# Shaping a nanobody against a YjcQ family protein

A lysine on a helix of the YjcQ family protein from *Limosilactobacillus fermentum* offers a binder two kinds of grip: a hydrocarbon stem to lean against and a positive tip to pair with. This series compared nanobody variants aimed at the surface around it. All structures were computed, and each verdict on binding is a prediction from a modeled interface, not a measurement.

Target sequence: MGSNDFFTVAYKILSYLKYYYEHGEQPDPGVINERTLLISKAQYVETLRMLSDHNYIEGVTFTHTKEGVLYSFQDARITIEGLEYLAENSMMQKAFRIFKS

Starting nanobody: QVQLVESGGGLVQPGGSLRLSCAASGFPFQFYNMYWVRQPPGKGLEWVSGIFAWEGRTIYADSVEGRFTIIRDNDKKMVYLQMTSLKTEDTAVYYCAKGVDTGLRTRLDYEGQGTQVTVSS

Modelled complex:
Amino acid sequence: MGSNDFFTVAYKILSYLKYYYEHGEQPDPGVINERTLLISKAQYVETLRMLSDHNYIEGVTFTHTKEGVLYSFQDARITIEGLEYLAENSMMQKAFRIFKS
Amino acid sequence: QVQLVESGGGLVQPGGSLRLSCAASGFPFQFYNMYWVRQPPGKGLEWVSGIFAWEGRTIYADSVEGRFTIIRDNDKKMVYLQMTSLKTEDTAVYYCAKGVDTGLRTRLDYEGQGTQVTVSS
């Protein structure tokens, strides 16, 4: 498993948002972003867009500017589809833990 | 609410070893990059080491690379700093910190009282 492929980044985003769903708190955009994940902004934005398009997350907005795409993660939340995705992909969770250890 | 409690410091001779511990609570530890910083006597804070939340990638200040090892245990919500080949220059109060990145810089939040390491013959 590549350390920063799409599925790995998606897992990290969904796992983080699931935590806030379970605890009724708001996510902190400074904790998970392209800089803390050590990936390009383009990859992070595209991952957010794909998760949003598949309705795994909601509340993410994208603003096109002449300098590039801006995104807002502060109101991001996981959907029931995102929760089901995580539940169905328990092997991905186990593989990530094994790779990390 | 957020707590970082450092321990494991002490008096040690040059060339000796110590293992510092940091117990974390009050925040979702598994998602935060974690760091050690230190404050030598009469000086400002300096960064020592960091460990990333996911893949566990580690980074070190040049002055400690090869001598110090940072370790995290997400299940116990612990960060450790294994120090070997200690030098008098390593004398400082050591703090555990959690990091966030707001775009221009990483902000290090250190909440605890720190733990004193004194390297002296």

Numbering runs sequentially along each chain, not by an antibody scheme. At the start, the nanobody's W54 lay against that lysine, target K12, while its E55 paired with the charge. Binder F31 rested on target S15, Y16 and Y19, and binder D101 formed a salt bridge with target R35.

## Trial 1: F52N + L104G

F52N + L104G far outperformed the start in silico and became the current lead. Binder N52 stayed against target L38 and added a hydrogen bond to the T36 backbone. G104 brushed target R35, whereas leucine had lacked a steady partner, and binder W54 gained contacts too. This trial alone could not apportion the credit.

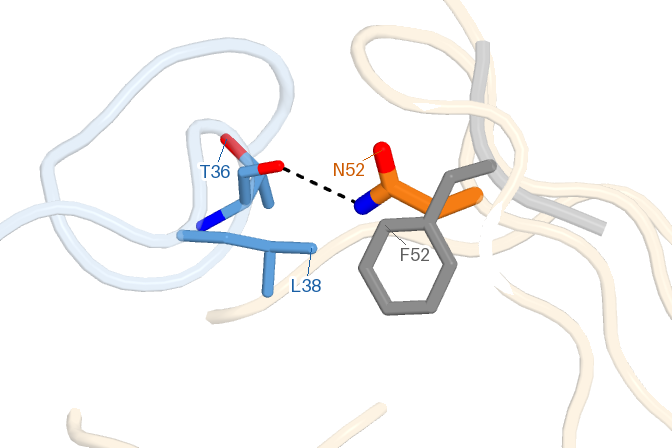
F52N beside target T36 and L38, with the old side chain gray, the new one orange and target residues blue. These views use one predicted model apiece and draw its polar contacts as dashes; the text follows the consensus of the predictions, so the two can differ.

## Trial 2: W54Y + E55G

Predicted affinity was lower with W54Y + E55G. The tryptophan had touched target K12, Y16, I32, T36, L37 and F99 and hydrogen-bonded to the V31 backbone. Tyrosine reached only target K12 and L37, while glycine gave up the K12 salt bridge. Either loss could have mattered.

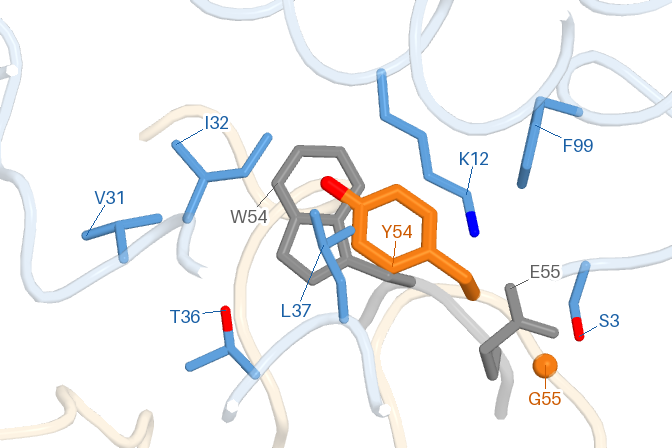
W54Y + E55G among target K12, V31, I32, L37 and F99.

## Trial 3: N52P

N52P was predicted to destabilize the complex severely. Asparagine had engaged target T36 and L38, but the proline variant could not be placed reliably. Proline's constrained backbone may have distorted the loop carrying binder W54.

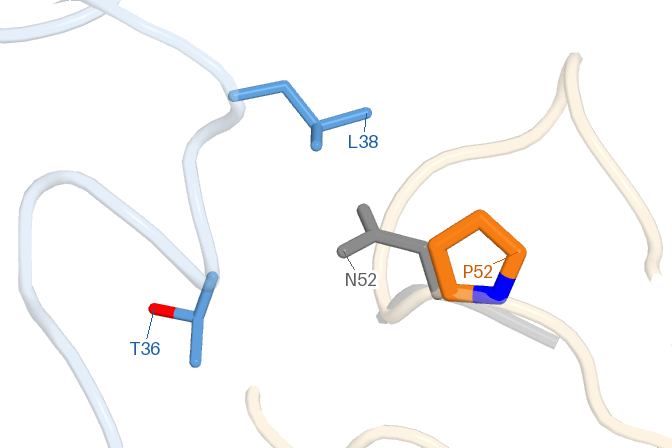
N52P near target T36 and L38.

## Trial 4: W54L

W54L underperformed the current lead in silico by a wide margin. Leucine retained only target K12 and L37, the nanobody shifted, and its E55 lost the salt bridge. Hydrophobicity alone apparently could not replace tryptophan's broad ring system.

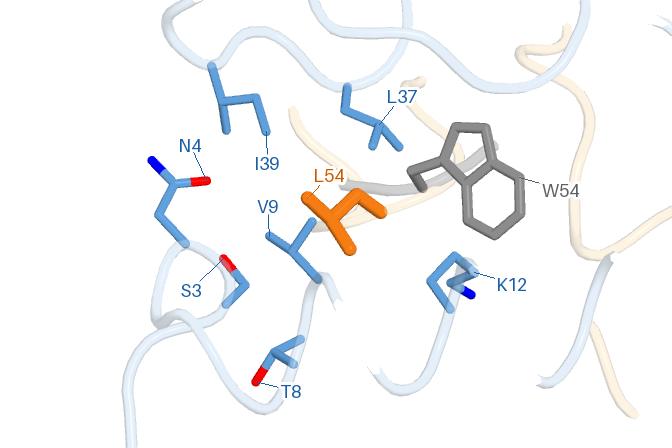
W54L with target T8, V9, K12 and L37.

## Trial 5: T102R

T102R was expected to enhance affinity and was carried forward. Threonine had only grazed target G30 and R35, whereas arginine formed a salt bridge with D28 in a target loop. Its length and positive charge probably brought that carboxylate within reach.

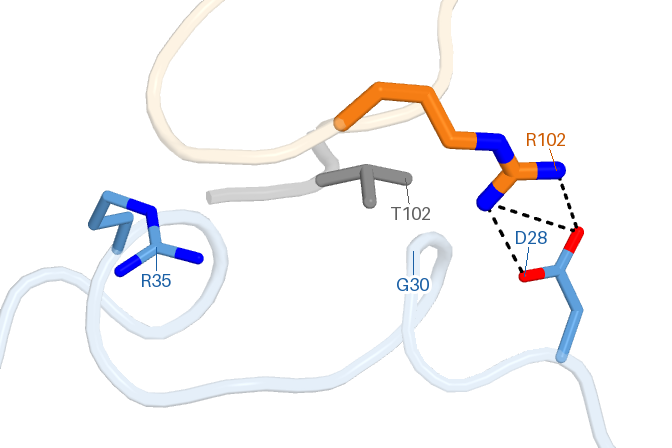
T102R alongside target D28, G30 and R35.

## Trial 6: V100N

With V100N, predicted affinity fell sharply. Asparagine preserved valine's contact with target G30 and added a hydrogen bond to D28, but neighboring binder D101 lost its packing against target G30 and N33. The new bond may not have repaid that disturbance and the cost of stripping water from an amide.

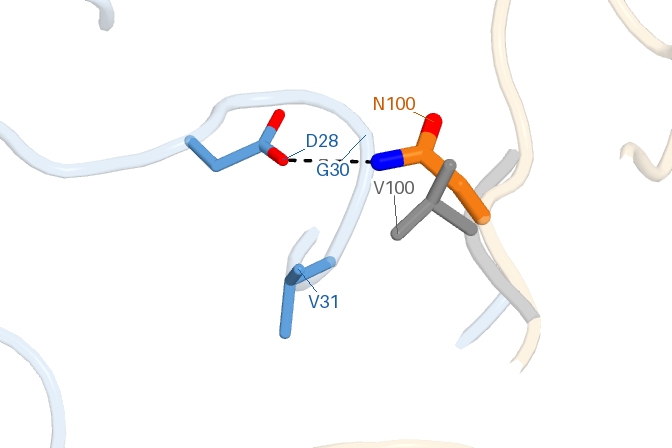
V100N beside target D28, G30 and V31.

## Trial 7: W54F + E55S

W54F + E55S was expected to reduce affinity. Phenylalanine held on to target K12, I32 and L37 but lost Y16 and T36, and it had no ring NH to offer the V31 backbone. Serine forfeited the salt bridge to target K12, so the ring change was not the only suspect.

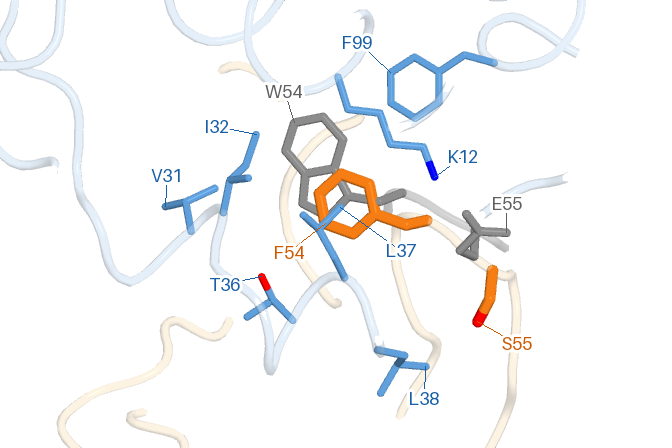
W54F + E55S amid target K12, V31, I32, L37 and L38.

## Trial 8: W54K

Predicted affinity was far lower for W54K, and no dependable binding arrangement emerged. A positive side chain would plausibly be unwelcome where tryptophan had sat, beside target K12 and the nonpolar I32 and L37.

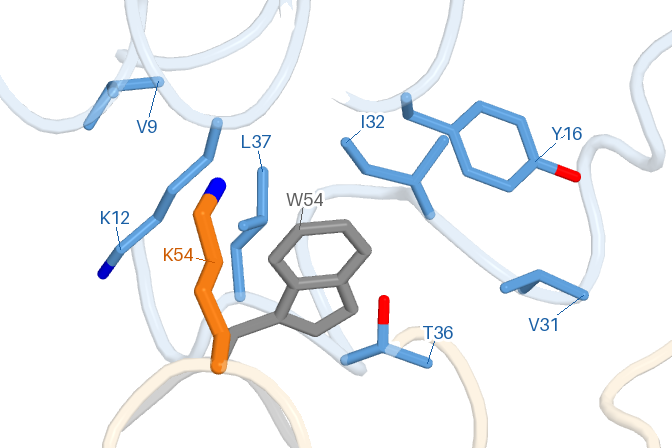
W54K overlaid on the earlier design's pose, near target K12, Y16, I32 and L37.

## Trial 9: N52I + R57T

N52I + R57T was predicted to stabilize the complex, making it the current lead. Isoleucine gave up the hydrogen bond to target T36, and threonine lost arginine's contact with target L38. Binder W54 traded its hydrogen bonds and target Y16 for contact with Y11 and F99. These changes do not readily explain the gain.

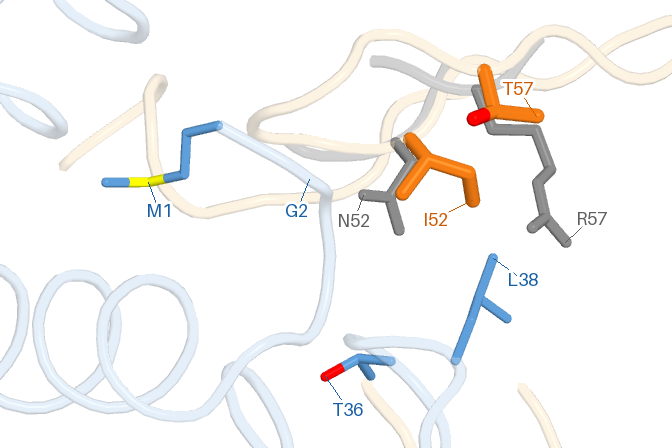
N52I + R57T with target M1, G2, T36 and L38.

## Trial 10: G104L

G104L, a return to the starting residue, was expected to reduce affinity greatly. Glycine's backbone had hydrogen-bonded to target R35. Leucine found no lasting partner, and the bond passed to binder G103. This isolated the value of G104, probably a matter of its small size or backbone freedom.

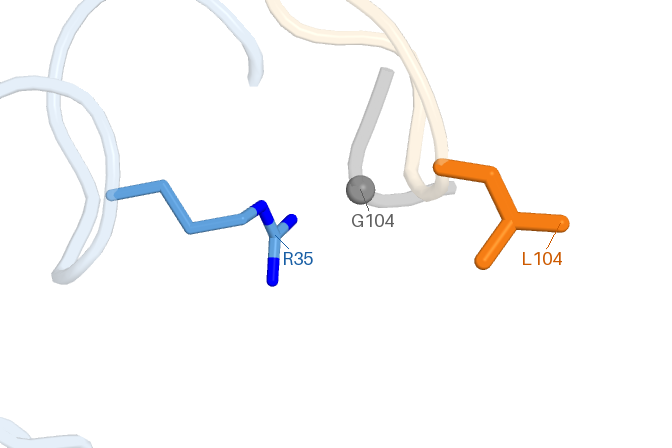
G104L next to target R35.

## Trial 11: I52F

I52F, also a return to the starting residue, raised predicted affinity and was kept. Where isoleucine had skimmed target T36 and L38, phenylalanine settled against them, and binder T57 now met L38 as well. The larger, flat side chain seemed to cover this patch better.

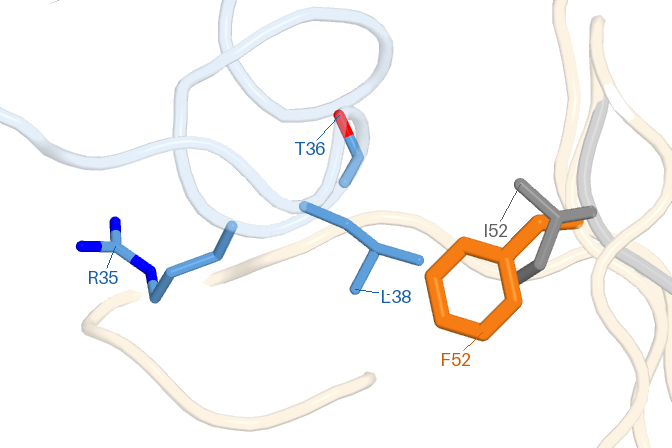
I52F beside target R35, T36 and L38.

## Trial 12: D101L

D101L was predicted to destabilize the complex substantially. Leucine preserved the main-chain hydrogen bond with target G30 and still touched R35, but lost aspartate's salt bridge to R35 and hydrogen bond to N33. That suggests the carboxylate mattered more than simply filling the space.

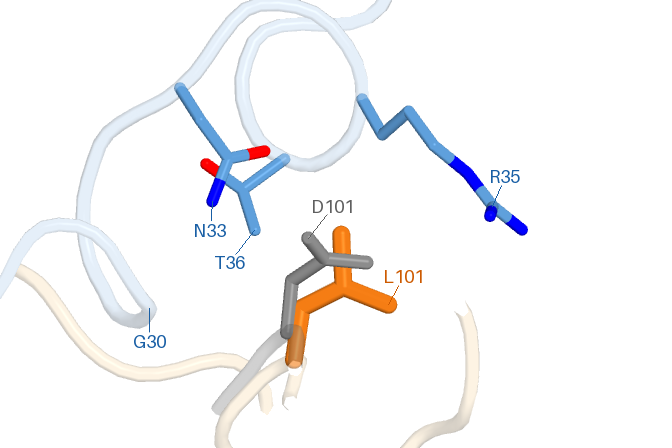
D101L among target G30, N33, R35 and T36.

## Trial 13: Y32P + R102Y

Y32P + R102Y fell far behind the current lead in silico. Proline still touched target V31, while Y102 exchanged the salt bridge with target D28 for a hydrogen bond and packing along D28, P29 and G30. The lost charge, a proline-strained loop or both could have been responsible.

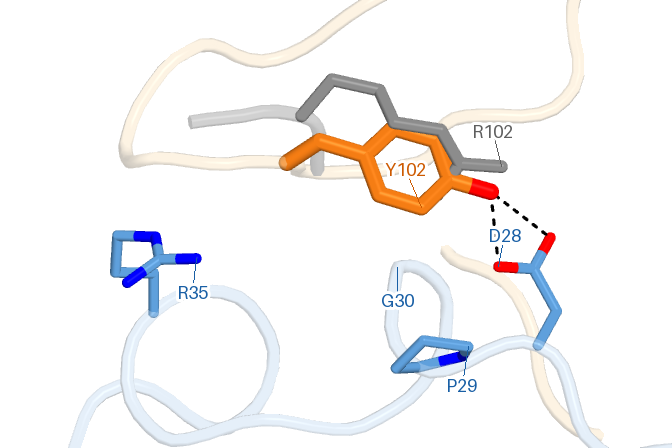
R102Y alongside target D28, P29, G30 and R35.

## Trial 14: F31V + W54H

Predicted affinity dropped steeply with F31V + W54H, and the nanobody's placement became uncertain. F31 had covered target S15, Y16 and Y19, and W54 had met target Y11, K12 and F99. Shrinking both probably removed too much nonpolar surface, though their effects could not be separated.

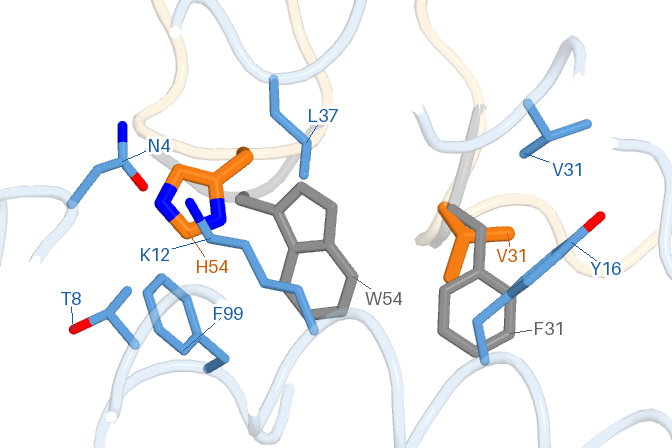
F31V + W54H superimposed on the earlier design's pose, with target K12, Y16, V31 and F99.

## Trial 15: E55S + D101I

E55S + D101I was expected to reduce affinity markedly. The salt bridges to target K12 and R35 disappeared, although isoleucine kept the main-chain bond to G30 and lay against R35 and T36. Nonpolar contact apparently did not compensate for the missing charge pairs.

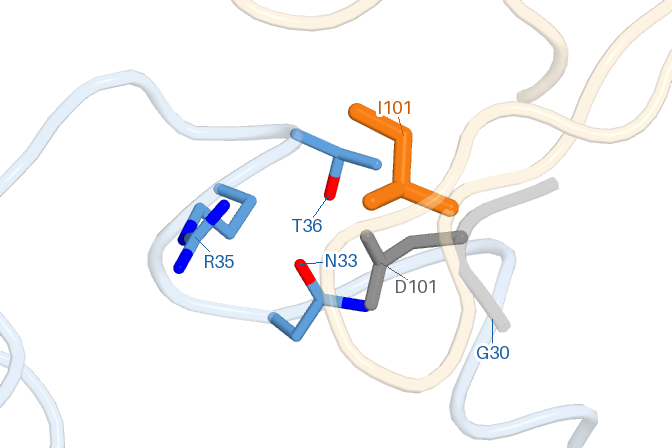
D101I near target G30, N33, R35 and T36.

## Trial 16: D101H

D101H underperformed the current lead in silico. Histidine's backbone bonded to target G30 and N33, and the residue touched R35 without forming a salt bridge. The penalty was milder than leucine's, perhaps because a polar ring suits these surroundings better.

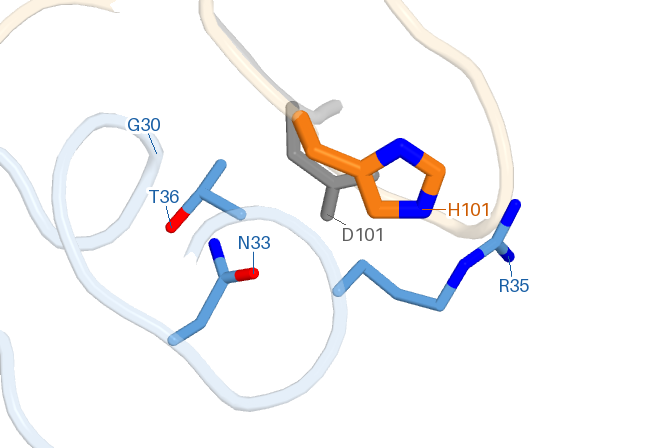
D101H with target G30, N33, R35 and T36.

## Trial 17: V100L

V100L lowered predicted affinity. Leucine touched target V31 instead of G30, while binder W54 and E55 lost contact with target F99. Taken with V100N, this suggests that the position suits a side chain both compact and nonpolar.

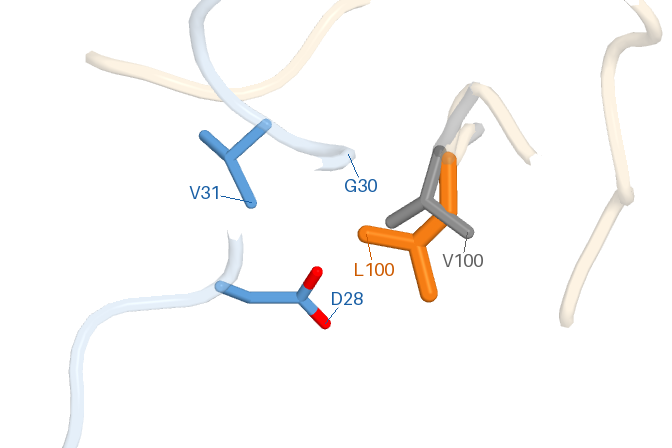
V100L beside target D28, G30 and V31.

## Trial 18: N33H + W54D

The binder mutations N33H + W54D were predicted to destabilize the complex greatly. Histidine hydrogen-bonded to the backbone of target T36, a residue asparagine had only brushed. Aspartate, however, held none of tryptophan's contacts, the nanobody shifted, and its E55 lost the salt bridge. Losing the ring is a plausible cause, though this pair did not isolate it.

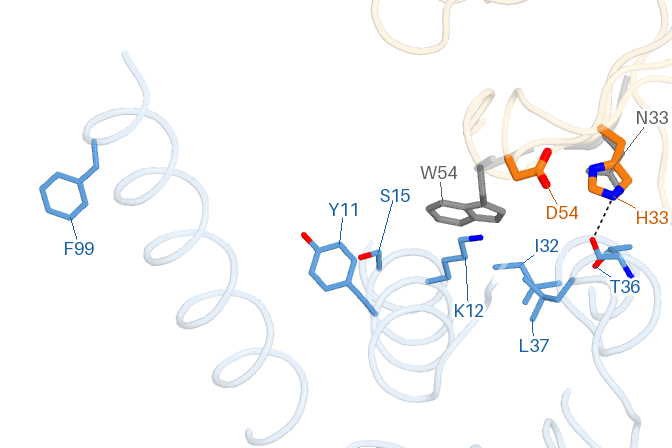
N33H + W54D amid target Y11, K12, T36 and F99.

## Trial 19: Y32F + D101K

Y32F + D101K gave much lower predicted affinity, with no trustworthy placement on the target. Phenylalanine removed the hydroxyl from a residue that had touched target V31. Lysine reversed the charge facing target R35, so repulsion is a reasonable but unproven explanation.

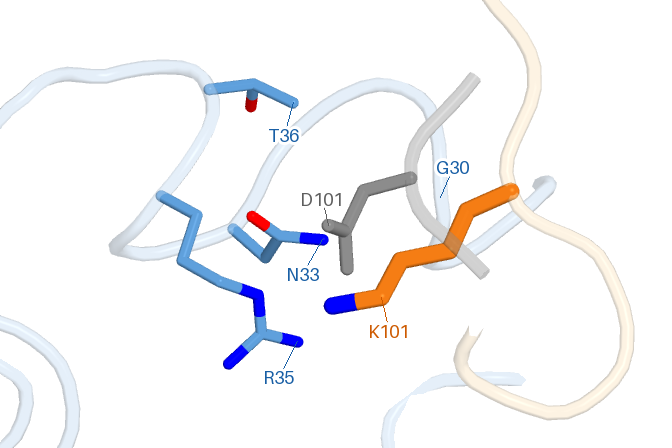
D101K laid onto the earlier design's pose, near target G30, N33, R35 and T36.

## The best design

The design from trial 11 finished on top and far outperformed the start in silico. It carried R57T + T102R + L104G, with position 52 back at phenylalanine, and its interface was modeled with confidence.

Final nanobody: QVQLVESGGGLVQPGGSLRLSCAASGFPFQFYNMYWVRQPPGKGLEWVSGIFAWEGTTIYADSVEGRFTIIRDNDKKMVYLQMTSLKTEDTAVYYCAKGVDRGGRTRLDYEGQGTQVTVSS

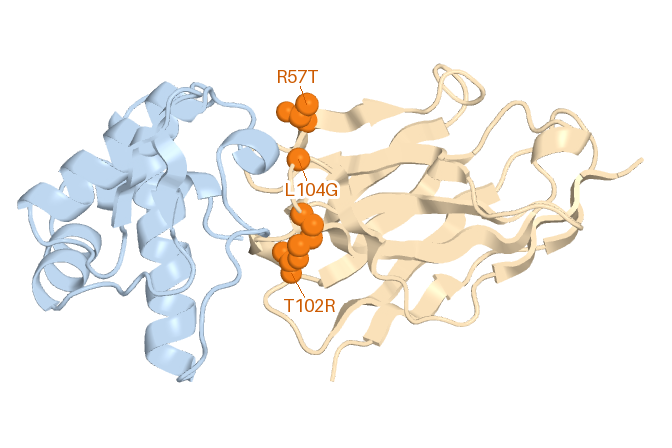
The final complex, with the target pale blue, the binder pale orange and side chains that differ from the start as orange spheres.

## What this target wants from a binder

The predictions favored an aromatic core, with binder W54 against target Y11, K12 and F99, and binder F52 over target T36 and L38. Every variant that replaced W54 fared worse. Binder F31 extended this surface to target S15, Y16 and Y19, though it was never mutated alone.

Around that core they favored complementary charges: aspartate at binder position 101 for target R35, arginine at 102 for target D28, and probably glutamate at 55 for target K12, although E55 changed only alongside other mutations. The binder loop carrying D101 did best with a compact valine at 100 and glycine at 104.

The modeled results argue against shrinking the binder's W54, removing its salt bridges, or placing proline at 52 or leucine at 104. They also caution against judging a mutation by a new hydrogen bond, since several variants gained one and still lost predicted affinity.